The binder covered a mostly helical surface of a DUF1465 domain-containing protein from Thalassospira, where a broad stretch of hydrophobic side chains lay among charged ones.

Target sequence: MTHEHPPTSKAASYQSNFSVVHFSRTYDEAFTLLVEARNYLSAHRGQSRKRGNREAVAQCVEEMRMTTRLIRAMAWLLAVRAVEEGEIPWDEAVDIDDLMVDLRVCTINQHDEYGFISPGLLDLMGRAHSLYMRTARMELQVAARCNG

Starting minibinder, 93 residues: MSKKKRRLKVLAQRFFAFLVSFGFFEFEKVDDDDDDDDDDDEDIVEGGEDLIIKALEAALDIIEDPDTDDDKLEDLGEKIGKVLVKLAKAAKK

In silico complex, binder last:
Amino acid sequence: MTHEHPPTSKAASYQSNFSVVHFSRTYDEAFTLLVEARNYLSAHRGQSRKRGNREAVAQCVEEMRMTTRLIRAMAWLLAVRAVEEGEIPWDEAVDIDDLMVDLRVCTINQHDEYGFISPGLLDLMGRAHSLYMRTARMELQVAARCNG
Amino acid sequence: MSKKKRRLKVLAQRFFAFLVSFGFFEFEKVDDDDDDDDDDDEDIVEGGEDLIIKALEAALDIIEDPDTDDDKLEDLGEKIGKVLVKLAKAAKK
Repeated sequence: MTHEHPPTSKAASYQSNFSVVHFSRTYDEAFTLLVEARNYLSAHRGQSRKRGNREAVAQCVEEMRMTTRLIRAMAWLLAVRAVEEGEIPWDEAVDIDDLMVDLRVCTINQHDEYGFISPGLLDLMGRAHSLYMRTARMELQVAARCNG
Repeated sequence: MSKKKRRLKVLAQRFFAFLVSFGFFEFEKVDDDDDDDDDDDEDIVEGGEDLIIKALEAALDIIEDPDTDDDKLEDLGEKIGKVLVKLAKAAKK
């Protein structure tokens, strides 16, 4: 039985040992949320028409915010997988001028006046925000280790 | 794999630009009443919901196939921009 060790002389090999489990679990969570969001919104298409104009627009804006969070987080998680597969080094997975923690439209908390939004959508929105913030902190930690 | 990352970041940046621009429209309120007679707010929201679903489907396609057509991503970005203008007008009412 042969076990393949990762290529020697990786710059952050001790970092990758702890991070591999967290990134894999987070990747699966992000993928699941993308699927759930697509399925939920498809199944509930048009139901916002029963709301007032302002509420329907606000819900649409929040759905777009949720979508942005999910897609941006997944983009970084895919970069992490590319590092783990030896395709790119860690310093290419992170762009210090484009960190997730700095994207204010994604880091902002949801408004308390969302009584018109269904519990199912609120659940997805909250999970997407939580995923985004955890992934953003992971990205920041990698960025700090690449510089330090 | 890095091709998937690049394409997802482009898609996310288009939605990010939408959210930033939406905030600008809400802050730049001017007395401009030329387009007041539009009663189809449900069509605007319906268009936005369709774009969101298409964006999620595009993201899932990119994850599974790194050779997803860049023209489809660009077309989606143009549609997002058009929906942004209509949503900003509806939010001013």

All structures and binding effects described here were computed rather than measured.

Initially, binder helix 1 lay along the target from Val61 to Leu78, helix 2 reached from target Phe31 to Asn53, and helix 3 touched target Val57 and Cys60. Each candidate carried changes to the incumbent, the best binder so far, and was compared with it.

## Candidate 1

In p.Ala59Lys + p.Ala90Asn, the first alanine had rested against target Ile71, while the second had grazed target Asn53 and Val57. The calculation strongly disfavored the pair, and it was dropped. The binder could no longer be placed with confidence. Burying a long, charged lysine was a plausible cause, although the two changes were not separated.

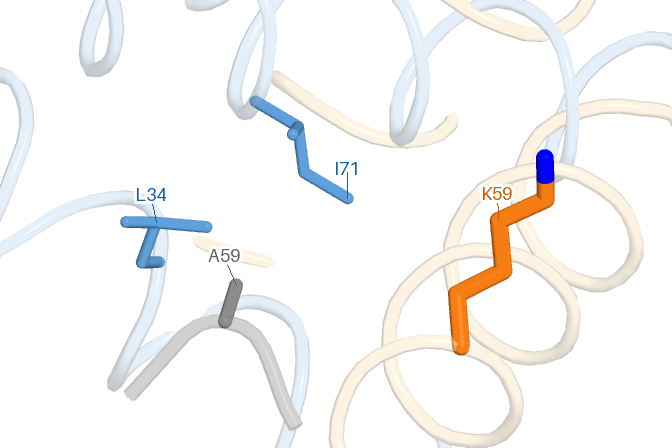
Binder p.Ala59Lys is laid onto the earlier pose near target Leu34 and Ile71, with the old side chain gray, the new one orange and target residues blue. The close-ups each come from a single predicted structure, whose polar contacts are dashed; only those that persist from model to model count as bonds in the text.

## Candidate 2

The change p.Leu60Glu replaced a leucine nestled against target Phe31, Leu34 and Val35. It was predicted to diminish binding greatly, so the incumbent stayed. No reliable arrangement of the complex emerged. Glutamate probably suited this patch poorly, because a carboxylate gives up water on burial and gets no compensating polar bonds from hydrocarbon neighbors.

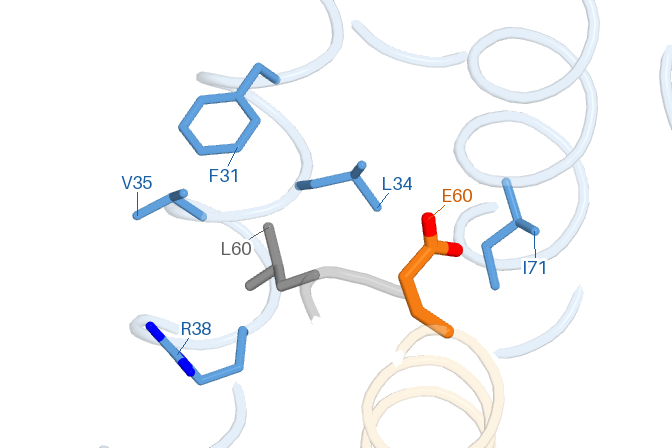
Binder p.Leu60Glu is laid onto the earlier pose near target Phe31, Leu34 and Val35.

## Candidate 3

With p.Phe16Arg, helix 1 lost a ring that had contacted target Leu103 and Val105. The calculation strongly favored this candidate, which became the incumbent.

Binder Arg16 formed salt bridges with target Asp98 and Glu139 and lay against target Ala75 and Arg72, despite the latter's like charge. The pose shifted: binder Leu8 gained target Arg81, Ala82 and Glu85, while binder Met1 and Lys5 lost contacts. Pairing with the acidic residues likely outweighed the repulsion and helped reseat the helix.

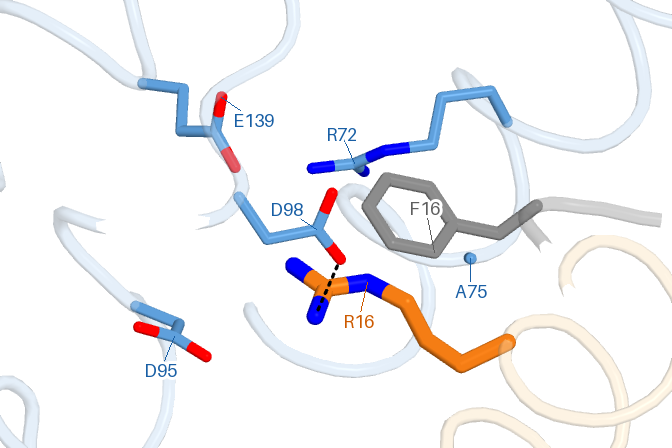
Binder p.Phe16Arg appears near target Arg72, Asp98 and Glu139, with the old binder laid onto the new pose.

## Candidate 4

Before p.Arg7Pro + p.Ile63Val, the arginine had only brushed target Glu87, and the isoleucine had met target Phe31 and Met74. The pair was predicted to boost binding, and both changes were carried forward. Binder Pro7 still brushed target Glu87, and binder Val63 kept only target Phe31. These contacts did not explain the gain. Proline may have stiffened the entrance to helix 1, but neither change was tested alone.

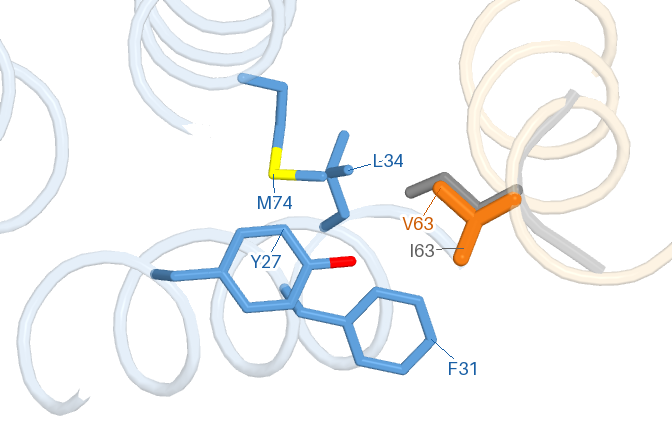
Binder p.Ile63Val is shown with target Tyr27, Phe31, Leu34 and Met74.

## Candidate 5

Next came p.Ala59Val + p.Ile80Leu, where the alanine had touched target Leu34 and Ile71, and the isoleucine target Met64. Favored by the calculation, this candidate took over as incumbent.

Binder Val59 kept both partners, whereas Leu80 only skimmed target Met64. Elsewhere, binder Phe24 gained target Val61, and binder Phe25 gained target Thr68. Valine may have filled the hydrophobic space better than alanine without bringing lysine's charge, though the credit belonged to the pair.

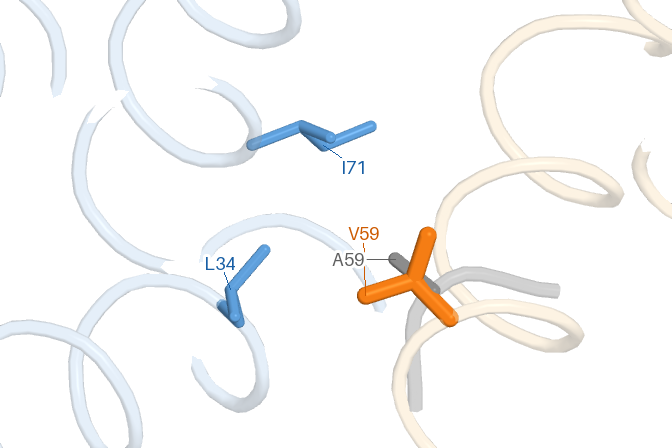
Binder p.Ala59Val is shown beside target Leu34 and Ile71.

## Candidate 6

The change p.Gly23Ala added a methyl group to a loop residue with no lasting target contact. It was disfavored by the calculation and discarded. Alanine made no lasting contact either, but nearby binder Phe25 lost target Arg72. Glycine allows backbone angles that alanine resists, so the loop may have needed that freedom to position its rings.

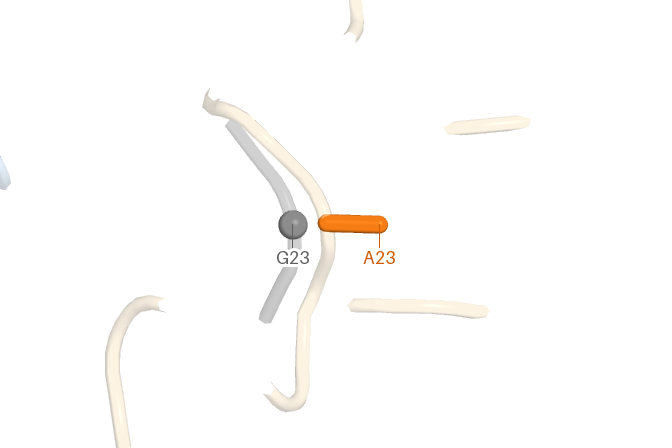
Binder p.Gly23Ala is shown with no target residue near enough to draw.

## Candidate 7

In p.Glu26Asp + p.Asp41Val, the glutamate had lacked a steady target partner, and the aspartate had leaned on target Asn53 and Val57. Predicted binding was essentially unchanged, and the incumbent remained. Binder Asp26 found no partner, while Val41 retained only target Asn53. The charge at position 41 seemed dispensable.

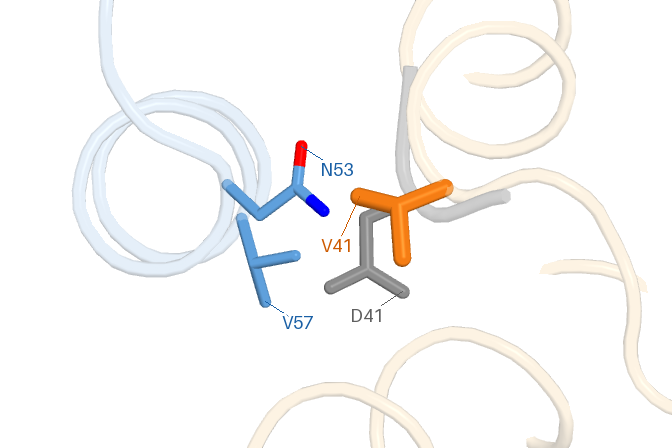
Binder p.Asp41Val is shown with target Asn53 and Val57.

## Candidate 8

Two leucines were replaced in p.Leu19Ala + p.Leu60Ile. The first had contacted target Thr68, Ile71 and Arg72, and the second target Phe31, Leu34, Val35 and Arg38. The combination was predicted to diminish binding and was not kept.

Binder Ile60 preserved its partners, but Ala19 no longer reached target Thr68, and binder Phe24 lost target Val61. Shortening side chain 19 probably loosened the packing, although this candidate alone could not assign the blame.

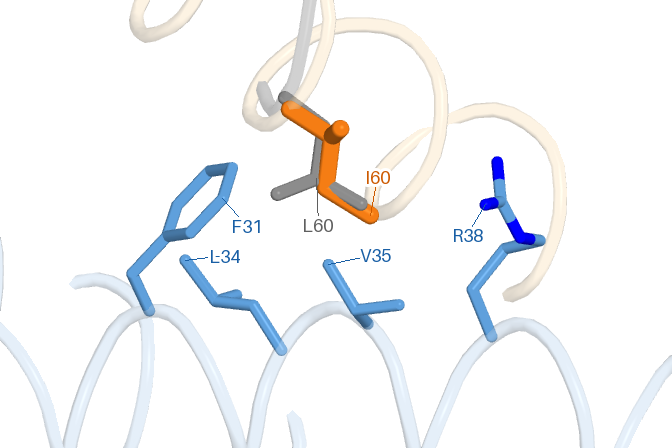
Binder p.Leu60Ile, one of the paired changes, is shown with target Phe31, Leu34, Val35 and Arg38.

## Candidate 9

Here p.Leu60Ile stood alone, replacing the leucine against target Phe31, Leu34, Val35 and Arg38. The calculation was indifferent, leaving the incumbent in place. Isoleucine met the same residues, suggesting that the patch accepted a different hydrophobic shape far more readily than a charge. This also pointed to p.Leu19Ala as the liability in the previous candidate.

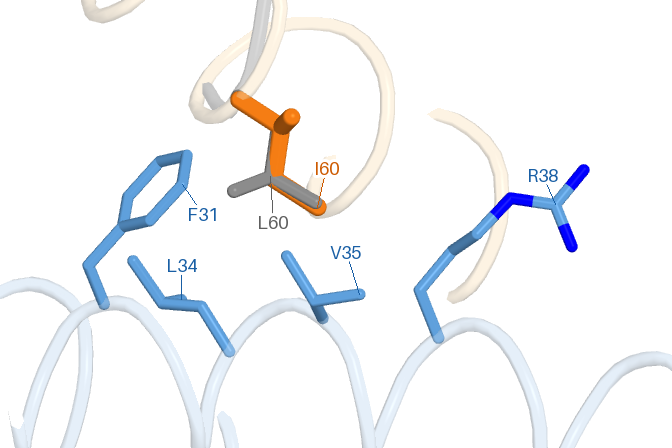
Binder p.Leu60Ile is shown among target Phe31, Leu34, Val35 and Arg38.

## Candidate 10

The pair p.Gly23Ala + p.Ile52Met altered the loop glycine, which had no steady target contact, and an isoleucine lying against target Glu63, Met64 and Thr67. The calculation disfavored it, and neither change survived.

Binder Met52 exchanged target Thr67 for Leu41. Binder Phe24 lost target Met64, and binder Phe25 lost target Arg72 and Cys106. Since p.Gly23Ala had been disfavored alone, a disturbed loop could account for the result, leaving methionine's effect uncertain.

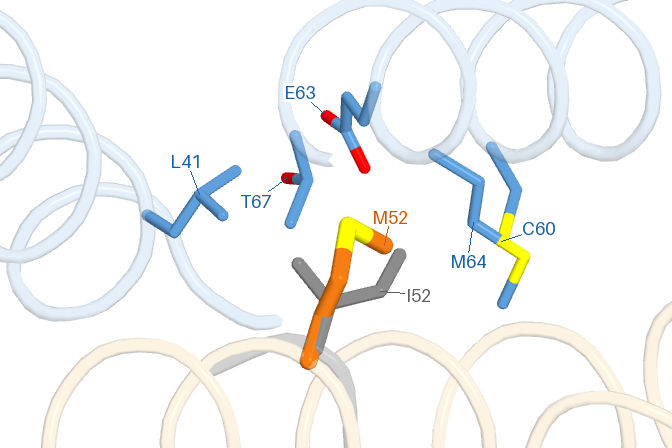
Binder p.Ile52Met is shown with target Leu41, Glu63, Met64 and Thr67.

## Candidate 11

With p.Phe24Asn + p.Phe25Thr, two loop residues became small and polar. The first ring had covered target Val61, Met64, Arg65, Thr68 and Val105, and the second target Thr68, Arg72, Leu103 and Cys106. These changes were predicted to diminish binding and were set aside.

Neither new residue held a steady target contact. Binder Phe22 and Phe27 picked up some nearby packing, apparently too little to replace the two broad aromatic surfaces.

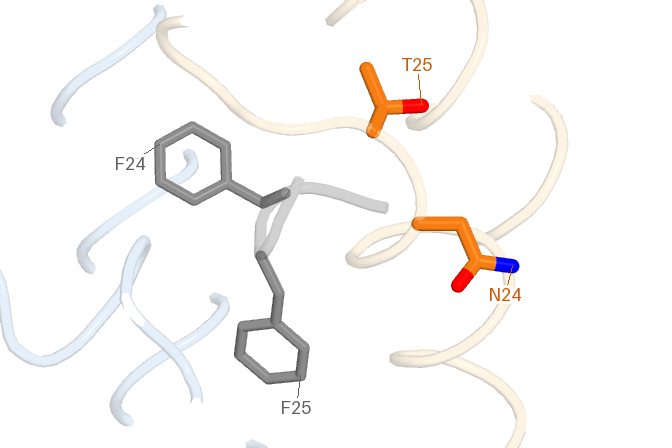
Binder p.Phe24Asn + p.Phe25Thr is shown with the old binder laid onto the new pose and no target residue close enough to draw.

## Candidate 12

Before p.Pro7Tyr + p.Gly48Tyr, the proline had lightly touched target Glu87, and the glycine target Cys60 and Met64. This candidate was heavily disfavored by the calculation, and the incumbent held.

Binder Tyr7 had no stable partner, while Tyr48 pressed against target Cys60 and Met64. The pose moved, and binder Leu8 lost target Arg81, Ala82 and its backbone hydrogen bond to target Glu87. A bulky ring at position 48 may have displaced the binder, though losing the proline could also have mattered.

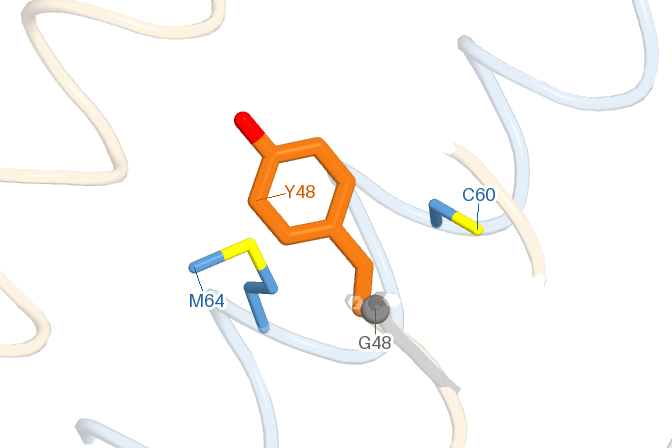
Binder p.Gly48Tyr is shown beside target Cys60 and Met64.

## Candidate 13

In p.Lys9Ala + p.Val20Thr, the lysine had contacted target Ile88 and made a backbone hydrogen bond to target Glu87; the valine had no regular target partner. Predicted binding stayed about level, so neither change was adopted. Binder Ala9 kept both interactions, and Thr20 remained unengaged. The lysine was probably expendable because a backbone bond needs no long side chain.

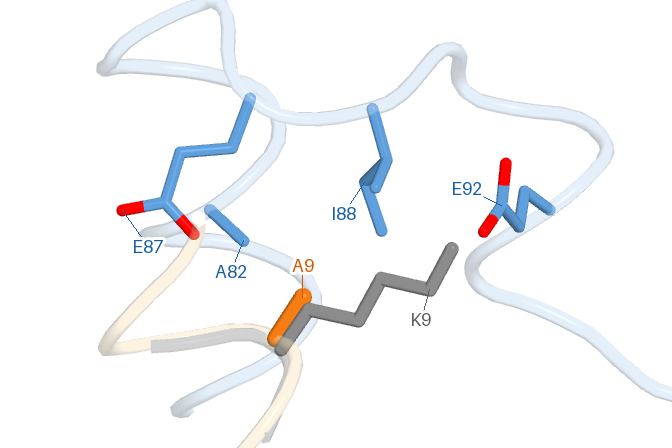
Binder p.Lys9Ala is shown with target Ala82, Glu87, Ile88 and Glu92.

## Candidate 14

The change p.Glu49Asn replaced a glutamate that had hydrogen-bonded to target Ser48 while lying against the like-charged target Glu63. The calculation neither favored nor disfavored it, and the incumbent stayed. Asparagine kept the hydrogen bond but shed both the repulsion and the packing, effects that may have cancelled.

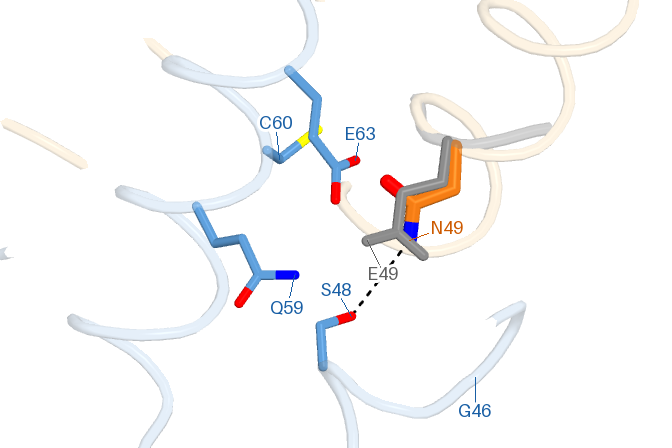
Binder p.Glu49Asn is shown near target Ser48 and Glu63.

## Candidate 15

With p.Glu46Asp, a glutamate that had scarcely reached target Arg49 was shortened. Binding was predicted to remain much the same, and the change was not retained. Aspartate lay against that arginine and formed a salt bridge with it. The new pairing perhaps only repaid the cost of taking water from both charges.

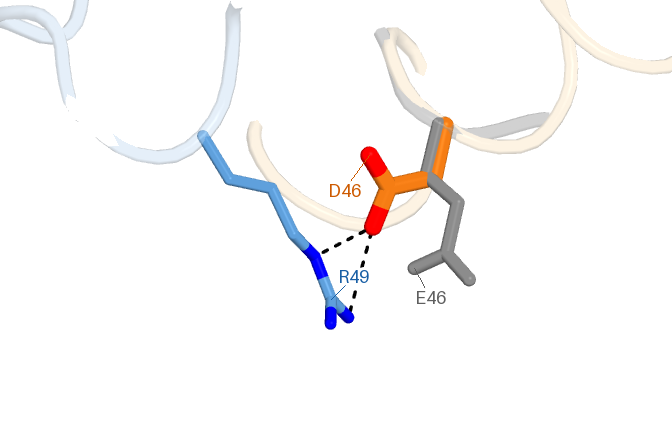
Binder p.Glu46Asp is shown beside target Arg49.

## The resulting design

Candidate 5 was the best overall, strongly favored by the calculation over the start. It carried p.Arg7Pro + p.Phe16Arg + p.Ala59Val + p.Ile63Val + p.Ile80Leu.

Final sequence: MSKKKRPLKVLAQRFRAFLVSFGFFEFEKVDDDDDDDDDDDEDIVEGGEDLIIKALEAVLDIVEDPDTDDDKLEDLGEKLGKVLVKLAKAAKK

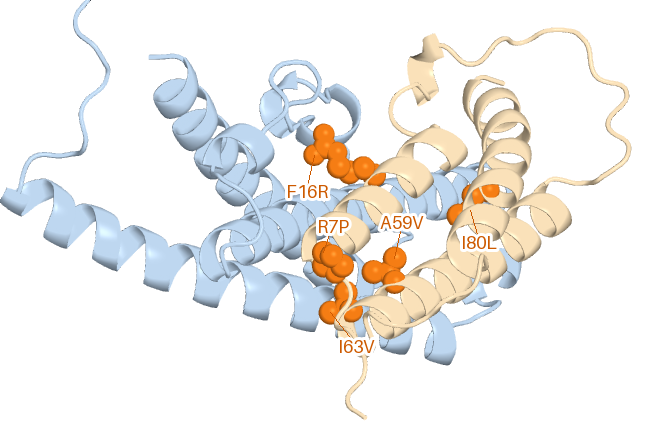
The whole final complex shows the target in pale blue and the binder in pale orange, with side chains that differ from the start as orange spheres.

The predictions favored broad hydrophobic coverage plus an arginine at binder position 16, paired with target Asp98. That arginine was the only gain traced to a single change. Binder Phe15 and Leu19 covered the area around target Ile71, with leucine apparently preferable to alanine at 19. Binder Phe24 and Phe25, preceded by Gly23, spread their rings around target Thr68.

On helix 2, the predictions favored hydrophobic side chains facing target Phe31 and Leu34: leucine or isoleucine at 60, and valines at 59 and 63, each adopted within a pair. Binder Ile52, Ile53 and Leu56, with Leu87 on helix 3, extended the modelled packing, while the changes tried at 9, 41, 46 and 49 mattered little.

The predictions argued against a negative charge at binder position 60, alanine at 23, and small polar residues at 24 and 25 together. Less certainly, because each came with a second change, they also argued against lysine at 59 and a bulky ring at 48.